The binder covers a long helical face of a Streptococcus mobilization protein, where hydrophobic side chains alternate with polar and acidic ones. The binder is a 92-residue miniprotein with two helices. Nothing was tested at the bench: the structures and all effects on binding are a model's predictions.

Target sequence: MVVDKRTELKIRGLTPLEIDYLKAEAKRIKAKTLNDFLVQVLREKIEKGKLNRVEANYLAHLENMKLTSDHVLLLTQKQTDLLADNEAKMARYADHISRWLEYEGEVESSG

Starting binder sequence: SRSRRRFRRAQRLSRKINRATRKIFRTIVKINRLIREITALIRALRGGRNRREIRAEIRRLLAELLREFRELVRLAREKQALAIERQAVLNA

Predicted starting complex, target first:
């Protein structure tokens, strides 16, 4: 009889006491067989490992963003301050030009 | 997960900051164009023709220029607020 090697895993090294514990645990959670219980445990381990790696990746990305964030915020504040100062100056210059245009029009009309 | 939600929120804020930055750039381009137009009209005023019309146009462009500067400051403040929010998300 040919065993399908693609779907079989042999585990050595567990003690009889450990095997008995696993059998009892499988019964406690009402798994159909010990094999079904062990497959579920291995799948949970695989999935948790994948989730932990995904979480670590997001944490690394967040840390990289934090390293530059303080500098970017400082530059943004400086930009805001400079633009606000420029707006105030331009408002004053525009007022001066407007008053000059009024004077120009008054002189022209009287001529 | 919590880290995934924080990362995605920081990403959304970064995109909003980029949109505000592009609007700031476009507003600066408009401002530079308005300044050139006003300068040319002030020079044309010395030519002595259509002075009343030229003065009216300068006044209109000055009002538009001030509106664009006010919008520029508003956008800068919006960008700043978004950056502060992003910093808070990253430090949570």

Each round edits the binder and compares the result with the best design so far, initially the starting one.

In the computational model, does L45R tighten or loosen the complex? It loosens it. Leu45, on the binder's first helix, rests against target Trp100, and the arginine variant has no reliable placement. That aromatic ring may prefer a compact hydrocarbon neighbor to a long, charged one.

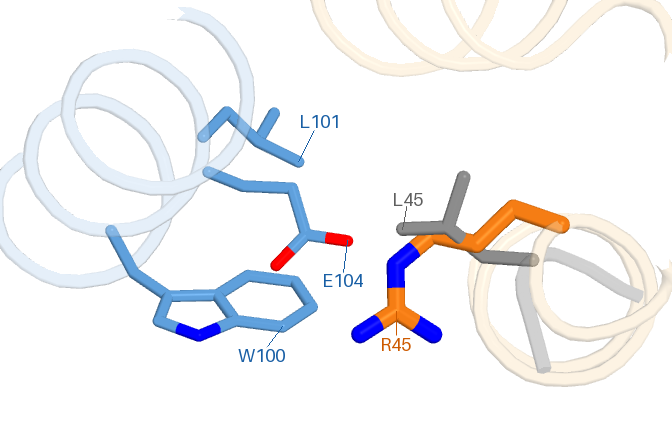
L45R overlaid on the earlier pose near target Trp100, with the old side chain gray, the new one orange and target residues blue. Each close-up shows one of several predicted models, with close polar atoms joined by dashes; the text counts only contacts that most of the models share.

Is the F7K/L65M/L66I variant predicted to bind worse? No, about equally, though its pose is uncertain and it is not kept. Binder Phe7 lies against target Tyr58, His61 and Met65, while on the second helix Leu65 grazes target Met90 and Leu66 meets target Ala91 and Ala94. These contacts do not explain why losing the phenylalanine ring is tolerated.

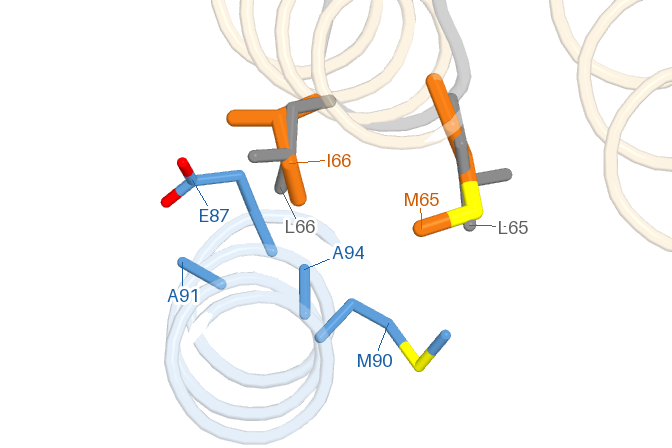
L66I and L65M near target Met90, Ala91 and Ala94.

Does L62M/L90K sacrifice predicted binding strength? Yes, and the variant cannot be docked with confidence. Binder Leu62 touches target Ala94 and Ile97, and binder Leu90 nestles among target Leu62, Met65 and Lys66. A lysine beside that greasy patch and its positive charge is a plausible culprit, though the methionine could contribute.

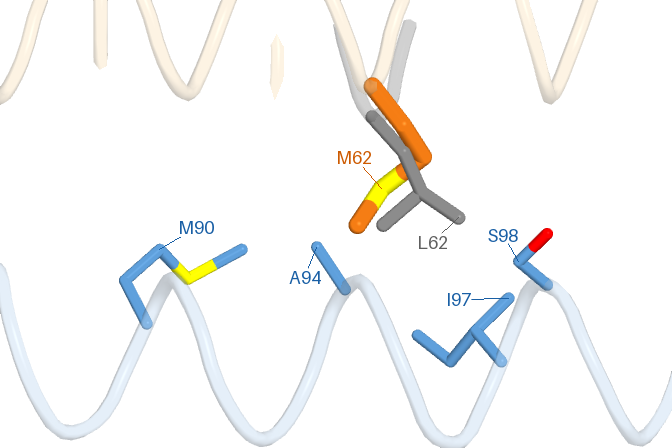
L62M near target Ala94 and Ile97.

Does R51F/R55K/L72F tighten or loosen the modelled complex? It loosens it, leaving no dependable pose. Binder Arg51 and Arg55 form salt bridges with target Glu104 and Glu108, respectively, and Leu72 touches target Leu83. Phenylalanine cannot keep the bridge at 51 and may be too bulky at 72.

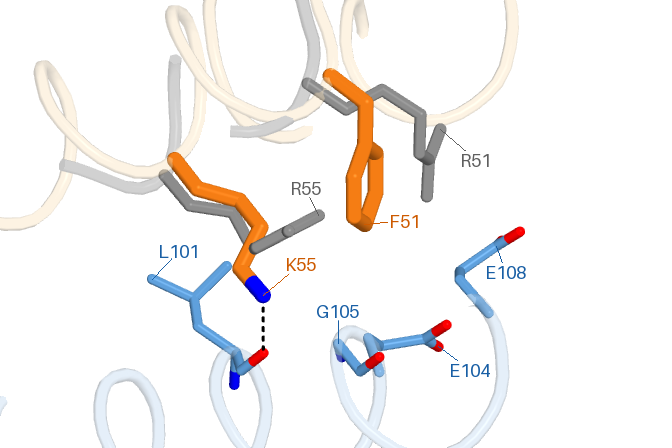
R55K and R51F near target Glu104 and Glu108.

Is the R86Y variant expected to bind worse? No, better, and it becomes the best design so far. Arg86, on the binder's second helix, has no lasting contact, whereas tyrosine settles against target Met65 and Ser69. Its broad ring probably covers surface that the flexible arginine leaves open.

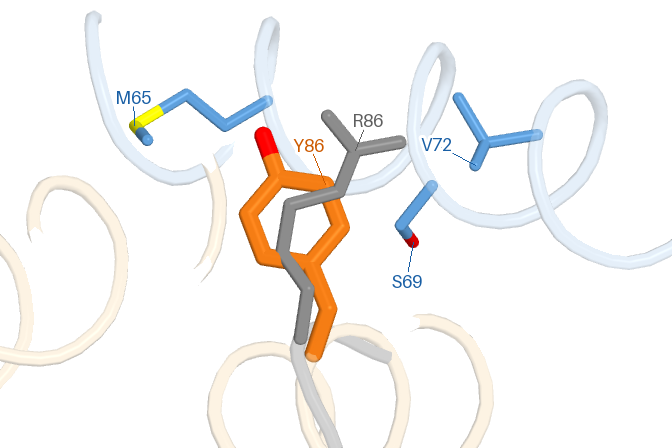
R86Y near target Met65 and Ser69.

Does R52S/R55Y/K79S sacrifice computed binding strength? Yes, a great deal, and the pose becomes unreliable. Binder Arg52 has no steady partner, but Arg55 bridges to target Glu104 and Glu108, and Lys79 touches target Thr76 and hydrogen-bonds to target Gln79. Stripping these positive charges from a binder facing acidic residues is the likely cost.

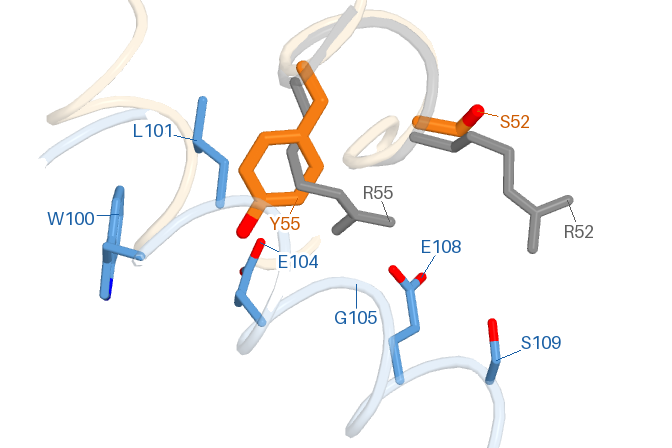
R55Y and R52S overlaid on the earlier pose near target Leu101, Glu104 and Glu108.

In the model, does A76V tighten or loosen the complex? It loosens it. Binder Ala76 sits against target Thr80, with a backbone hydrogen bond to it. The valine variant has no trustworthy pose, which suggests that the helices approach too closely here for a branched side chain.

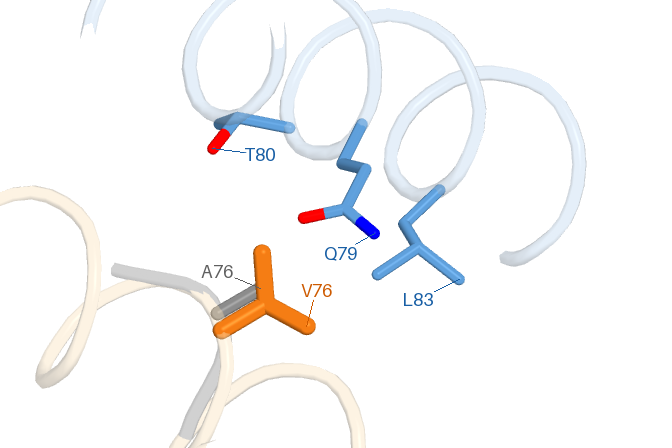
A76V near target Thr80.

Is the Q11R/L45G variant predicted to bind worse? Yes, and its placement is uncertain. Binder Gln11 only brushes target Met65, so suspicion falls on the glycine, which removes the side chain facing target Trp100 and can destabilize a helix.

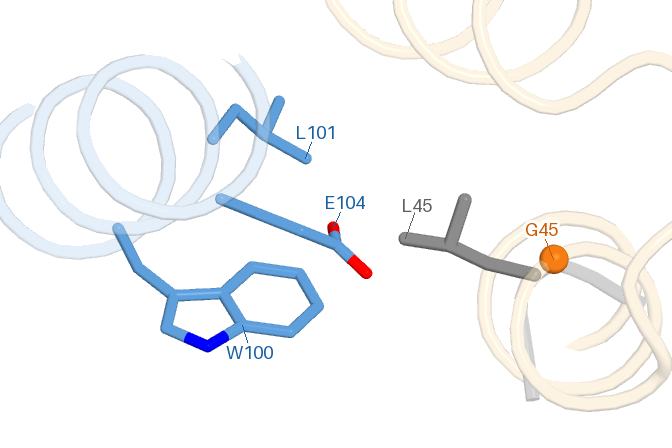
L45G near target Trp100.

Does R70Y/I84M/N91R sacrifice predicted binding strength? Yes, again without a convincing pose. Binder Arg70, Ile84 and Asn91 only skim target Glu87, Leu73 and Lys66, respectively. Such light contacts explain little, although the edits remove a positive charge near a glutamate and add one near a lysine.

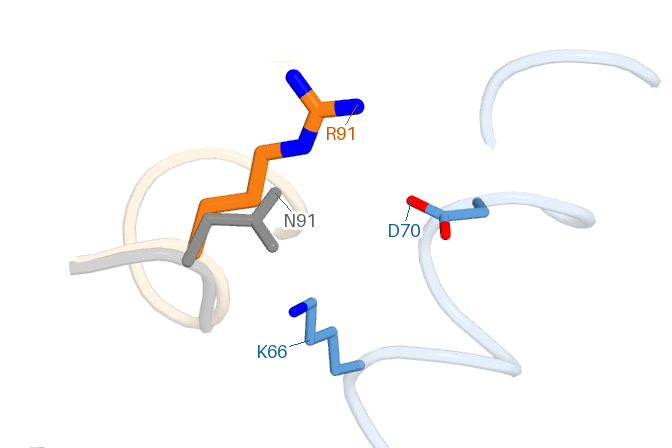
N91R near target Lys66 and Asp70.

Does R4E/Q80E tighten or loosen the computed complex? It tightens it, and both edits are carried forward. Binder residue 4 leans on target Tyr58 before and after. Glu80 keeps the glutamine's contact with target Gln77 and adds target Thr76, but loses a hydrogen bond to target Thr80. A closer fit at 80 may help, though neither edit is tested alone.

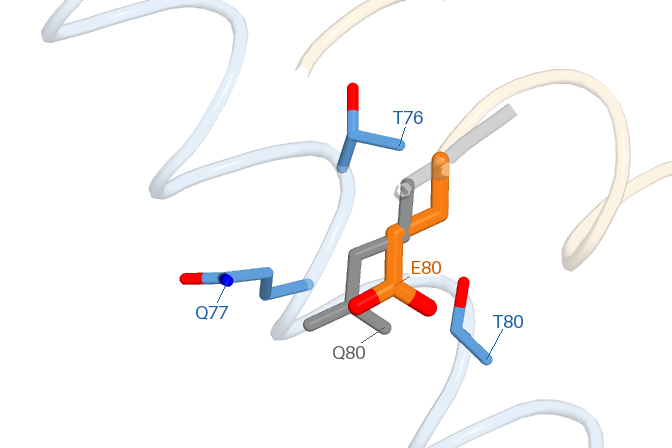
Q80E near target Thr76, Gln77 and Thr80.

Is the R59Y/V73W/E80Y variant expected to bind worse? Yes. Each ring finds new partners on the target: Tyr59 reaches Ser98, Trp73 trades Glu87 for Thr80 and Ala84, and Tyr80 adds Leu73. Yet binder Leu66 loses target Ala91, and binder Ala76 no longer sits snugly against target Thr80. The added bulk may wedge the helices apart.

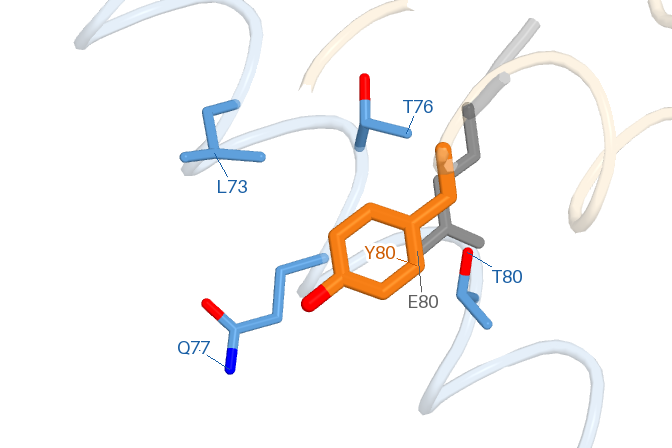
E80Y near target Leu73, Thr76 and Gln77.

Does S3A/L72I sacrifice modelled binding strength? No, strength improves, and this is now the best design so far. Binder Ala3 gives up the serine's hydrogen bond to target Glu55 but still touches it and target Leu59, while Ile72 keeps the contact with target Leu83. The contacts offer no clear reason, though alanine's preference for helices may help.

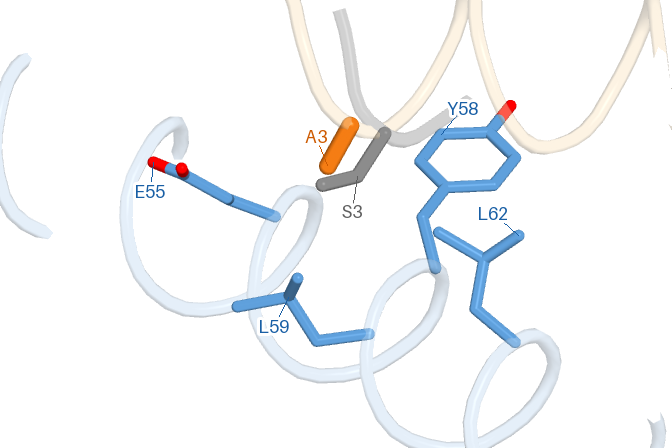
S3A near target Glu55 and Leu59.

In the model, does E4R/F69M tighten or loosen the complex? Neither; binding is about the same, and the edits are dropped. Binder Arg4 still meets target Tyr58, and Met69 retains the phenylalanine's contacts with target Asn86, Glu87 and Met90. Neither the charge at 4 nor the ring at 69 appears essential.

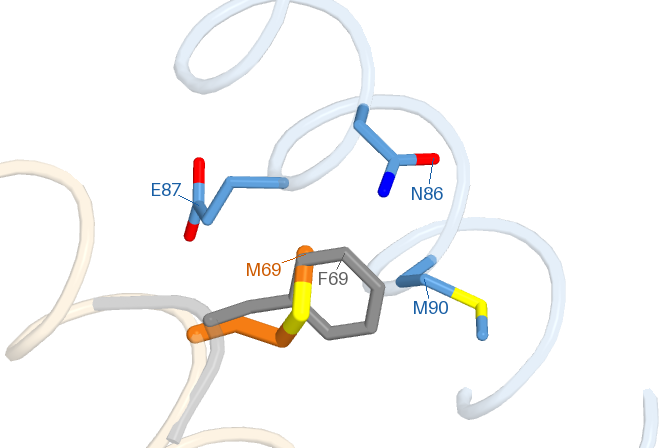
F69M near target Asn86, Glu87 and Met90.

Is the F69T/I72A/Q87H variant predicted to bind worse? No, better, and all three edits stay. Binder Thr69 lets go of target Asn86 but keeps Glu87 and Met90, and Ala72 only grazes target Leu83. His87 preserves the glutamine's hydrogen bond to target Asp70 and adds contact with target Ser69 and Leu73.

Elsewhere, binder Ile28 reaches target Leu83, Leu65 meets target Tyr93, and Glu80 hydrogen-bonds to target Thr80, while Ile84 loses target Leu73. Smaller side chains may let the binder settle closer, but the histidine could equally account for the gain.

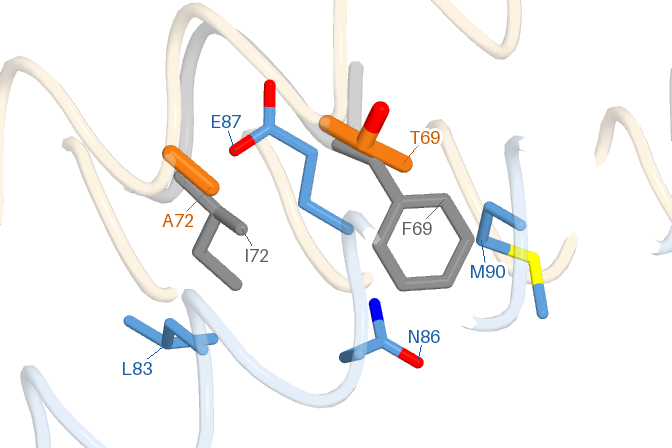
F69T and I72A near target Leu83, Glu87 and Met90.

Does E4A/R6D/I58Y sacrifice computed binding strength? Yes, heavily. Binder residues 4 and 6 still touch target Tyr58 and Leu62, and Tyr58 of the binder adds target Ile97 to the isoleucine's contact with Leu101. However, binder Ile42 loses target Ile97 and Trp100, and Ile28 loses target Leu83. The new ring may push the first helix away, and aspartate may be a poor neighbor for a leucine.

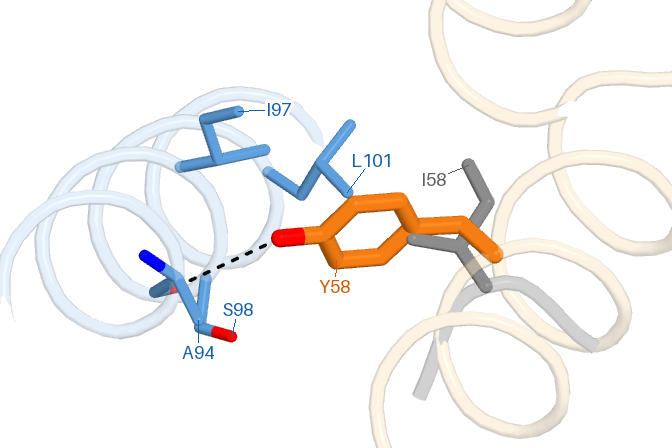
I58Y near target Ile97 and Leu101.

Does V29A/L45V tighten or loosen the modelled complex? Neither, so the best design so far stands. Binder position 29 has no steady contact either way, and Val45 still reaches target Trp100. Unlike arginine or glycine, valine preserves a compact hydrophobic side chain, which seems to be enough.

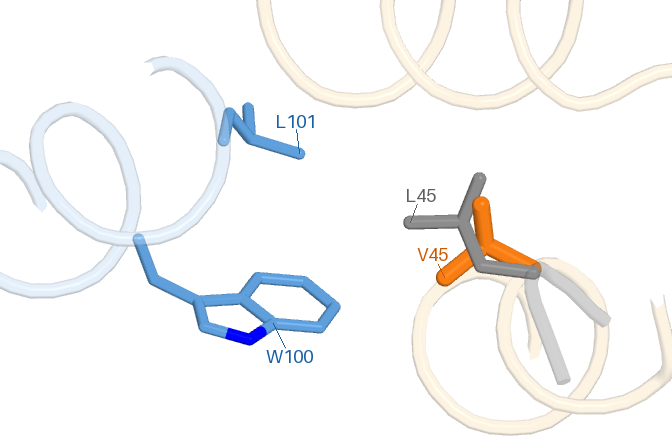
L45V near target Trp100.

Is the R6M/Q11L variant expected to bind worse? No, about equally, and it is not adopted. Binder Met6 touches target Leu62 as arginine does, and Leu11, like glutamine, only brushes target Met65. Binder Leu90 loses target Leu62, and the extra hydrophobicity apparently buys nothing overall.

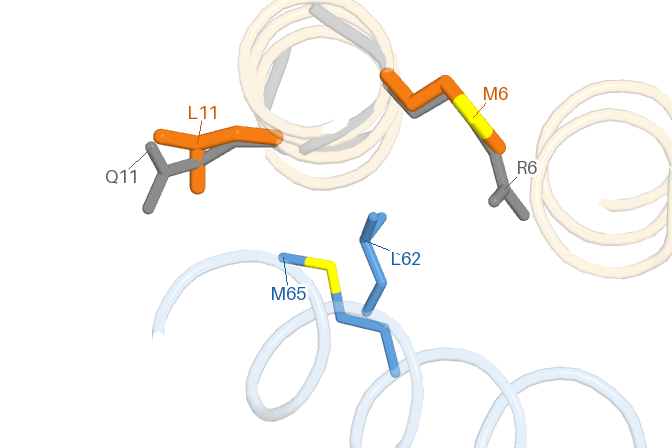
R6M and Q11L near target Leu62 and Met65.

The best design overall carries S3A/R4E/F69T/L72A/Q80E/R86Y/Q87H. It is predicted to bind far better than the starting design, with a confidently modelled interface.

Final binder sequence: SRAERRFRRAQRLSRKINRATRKIFRTIVKINRLIREITALIRALRGGRNRREIRAEIRRLLAELLRETREAVRLAREKEALAIEYHAVLNA

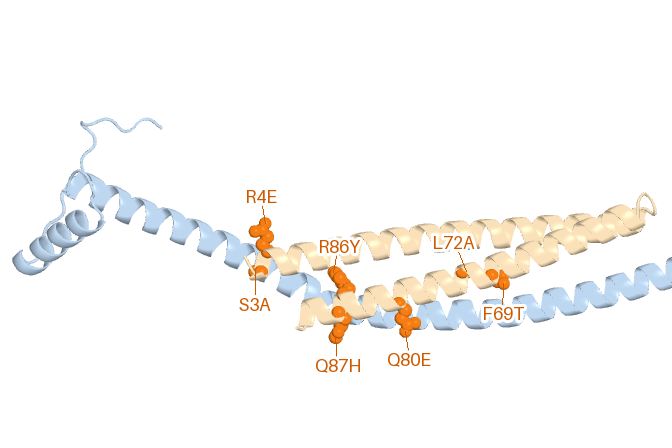
The final complex, with the target pale blue, the binder pale orange and side chains that differ from the start as orange spheres.

The predictions favor hydrophobic cover at both ends of this face. Binder Phe7, Tyr86 and Leu90 gather around target Met65, and the tyrosine is the only gain traced to a single edit. Toward the other end, aliphatic side chains at binder positions 42, 45, 58 and 62 cover target Ile97, Trp100 and Leu101, with leucine or valine serving at 45. Binder Arg51 and Arg55 complement target Glu104 and Glu108, while His87 supplies a hydrogen bond to target Asp70.

In the middle, the predictions favor modest side chains: alanine at binder position 76 and, as parts of combined edits, threonine at 69, alanine at 72 and glutamate at 80. They argue against arginine at 45 and valine at 76. With less certainty, since these edits came in groups, they also argue against glycine at 45, lysine at 90, removing the arginines that face the acidic end, and large rings at 58, 59, 72, 73 or 80.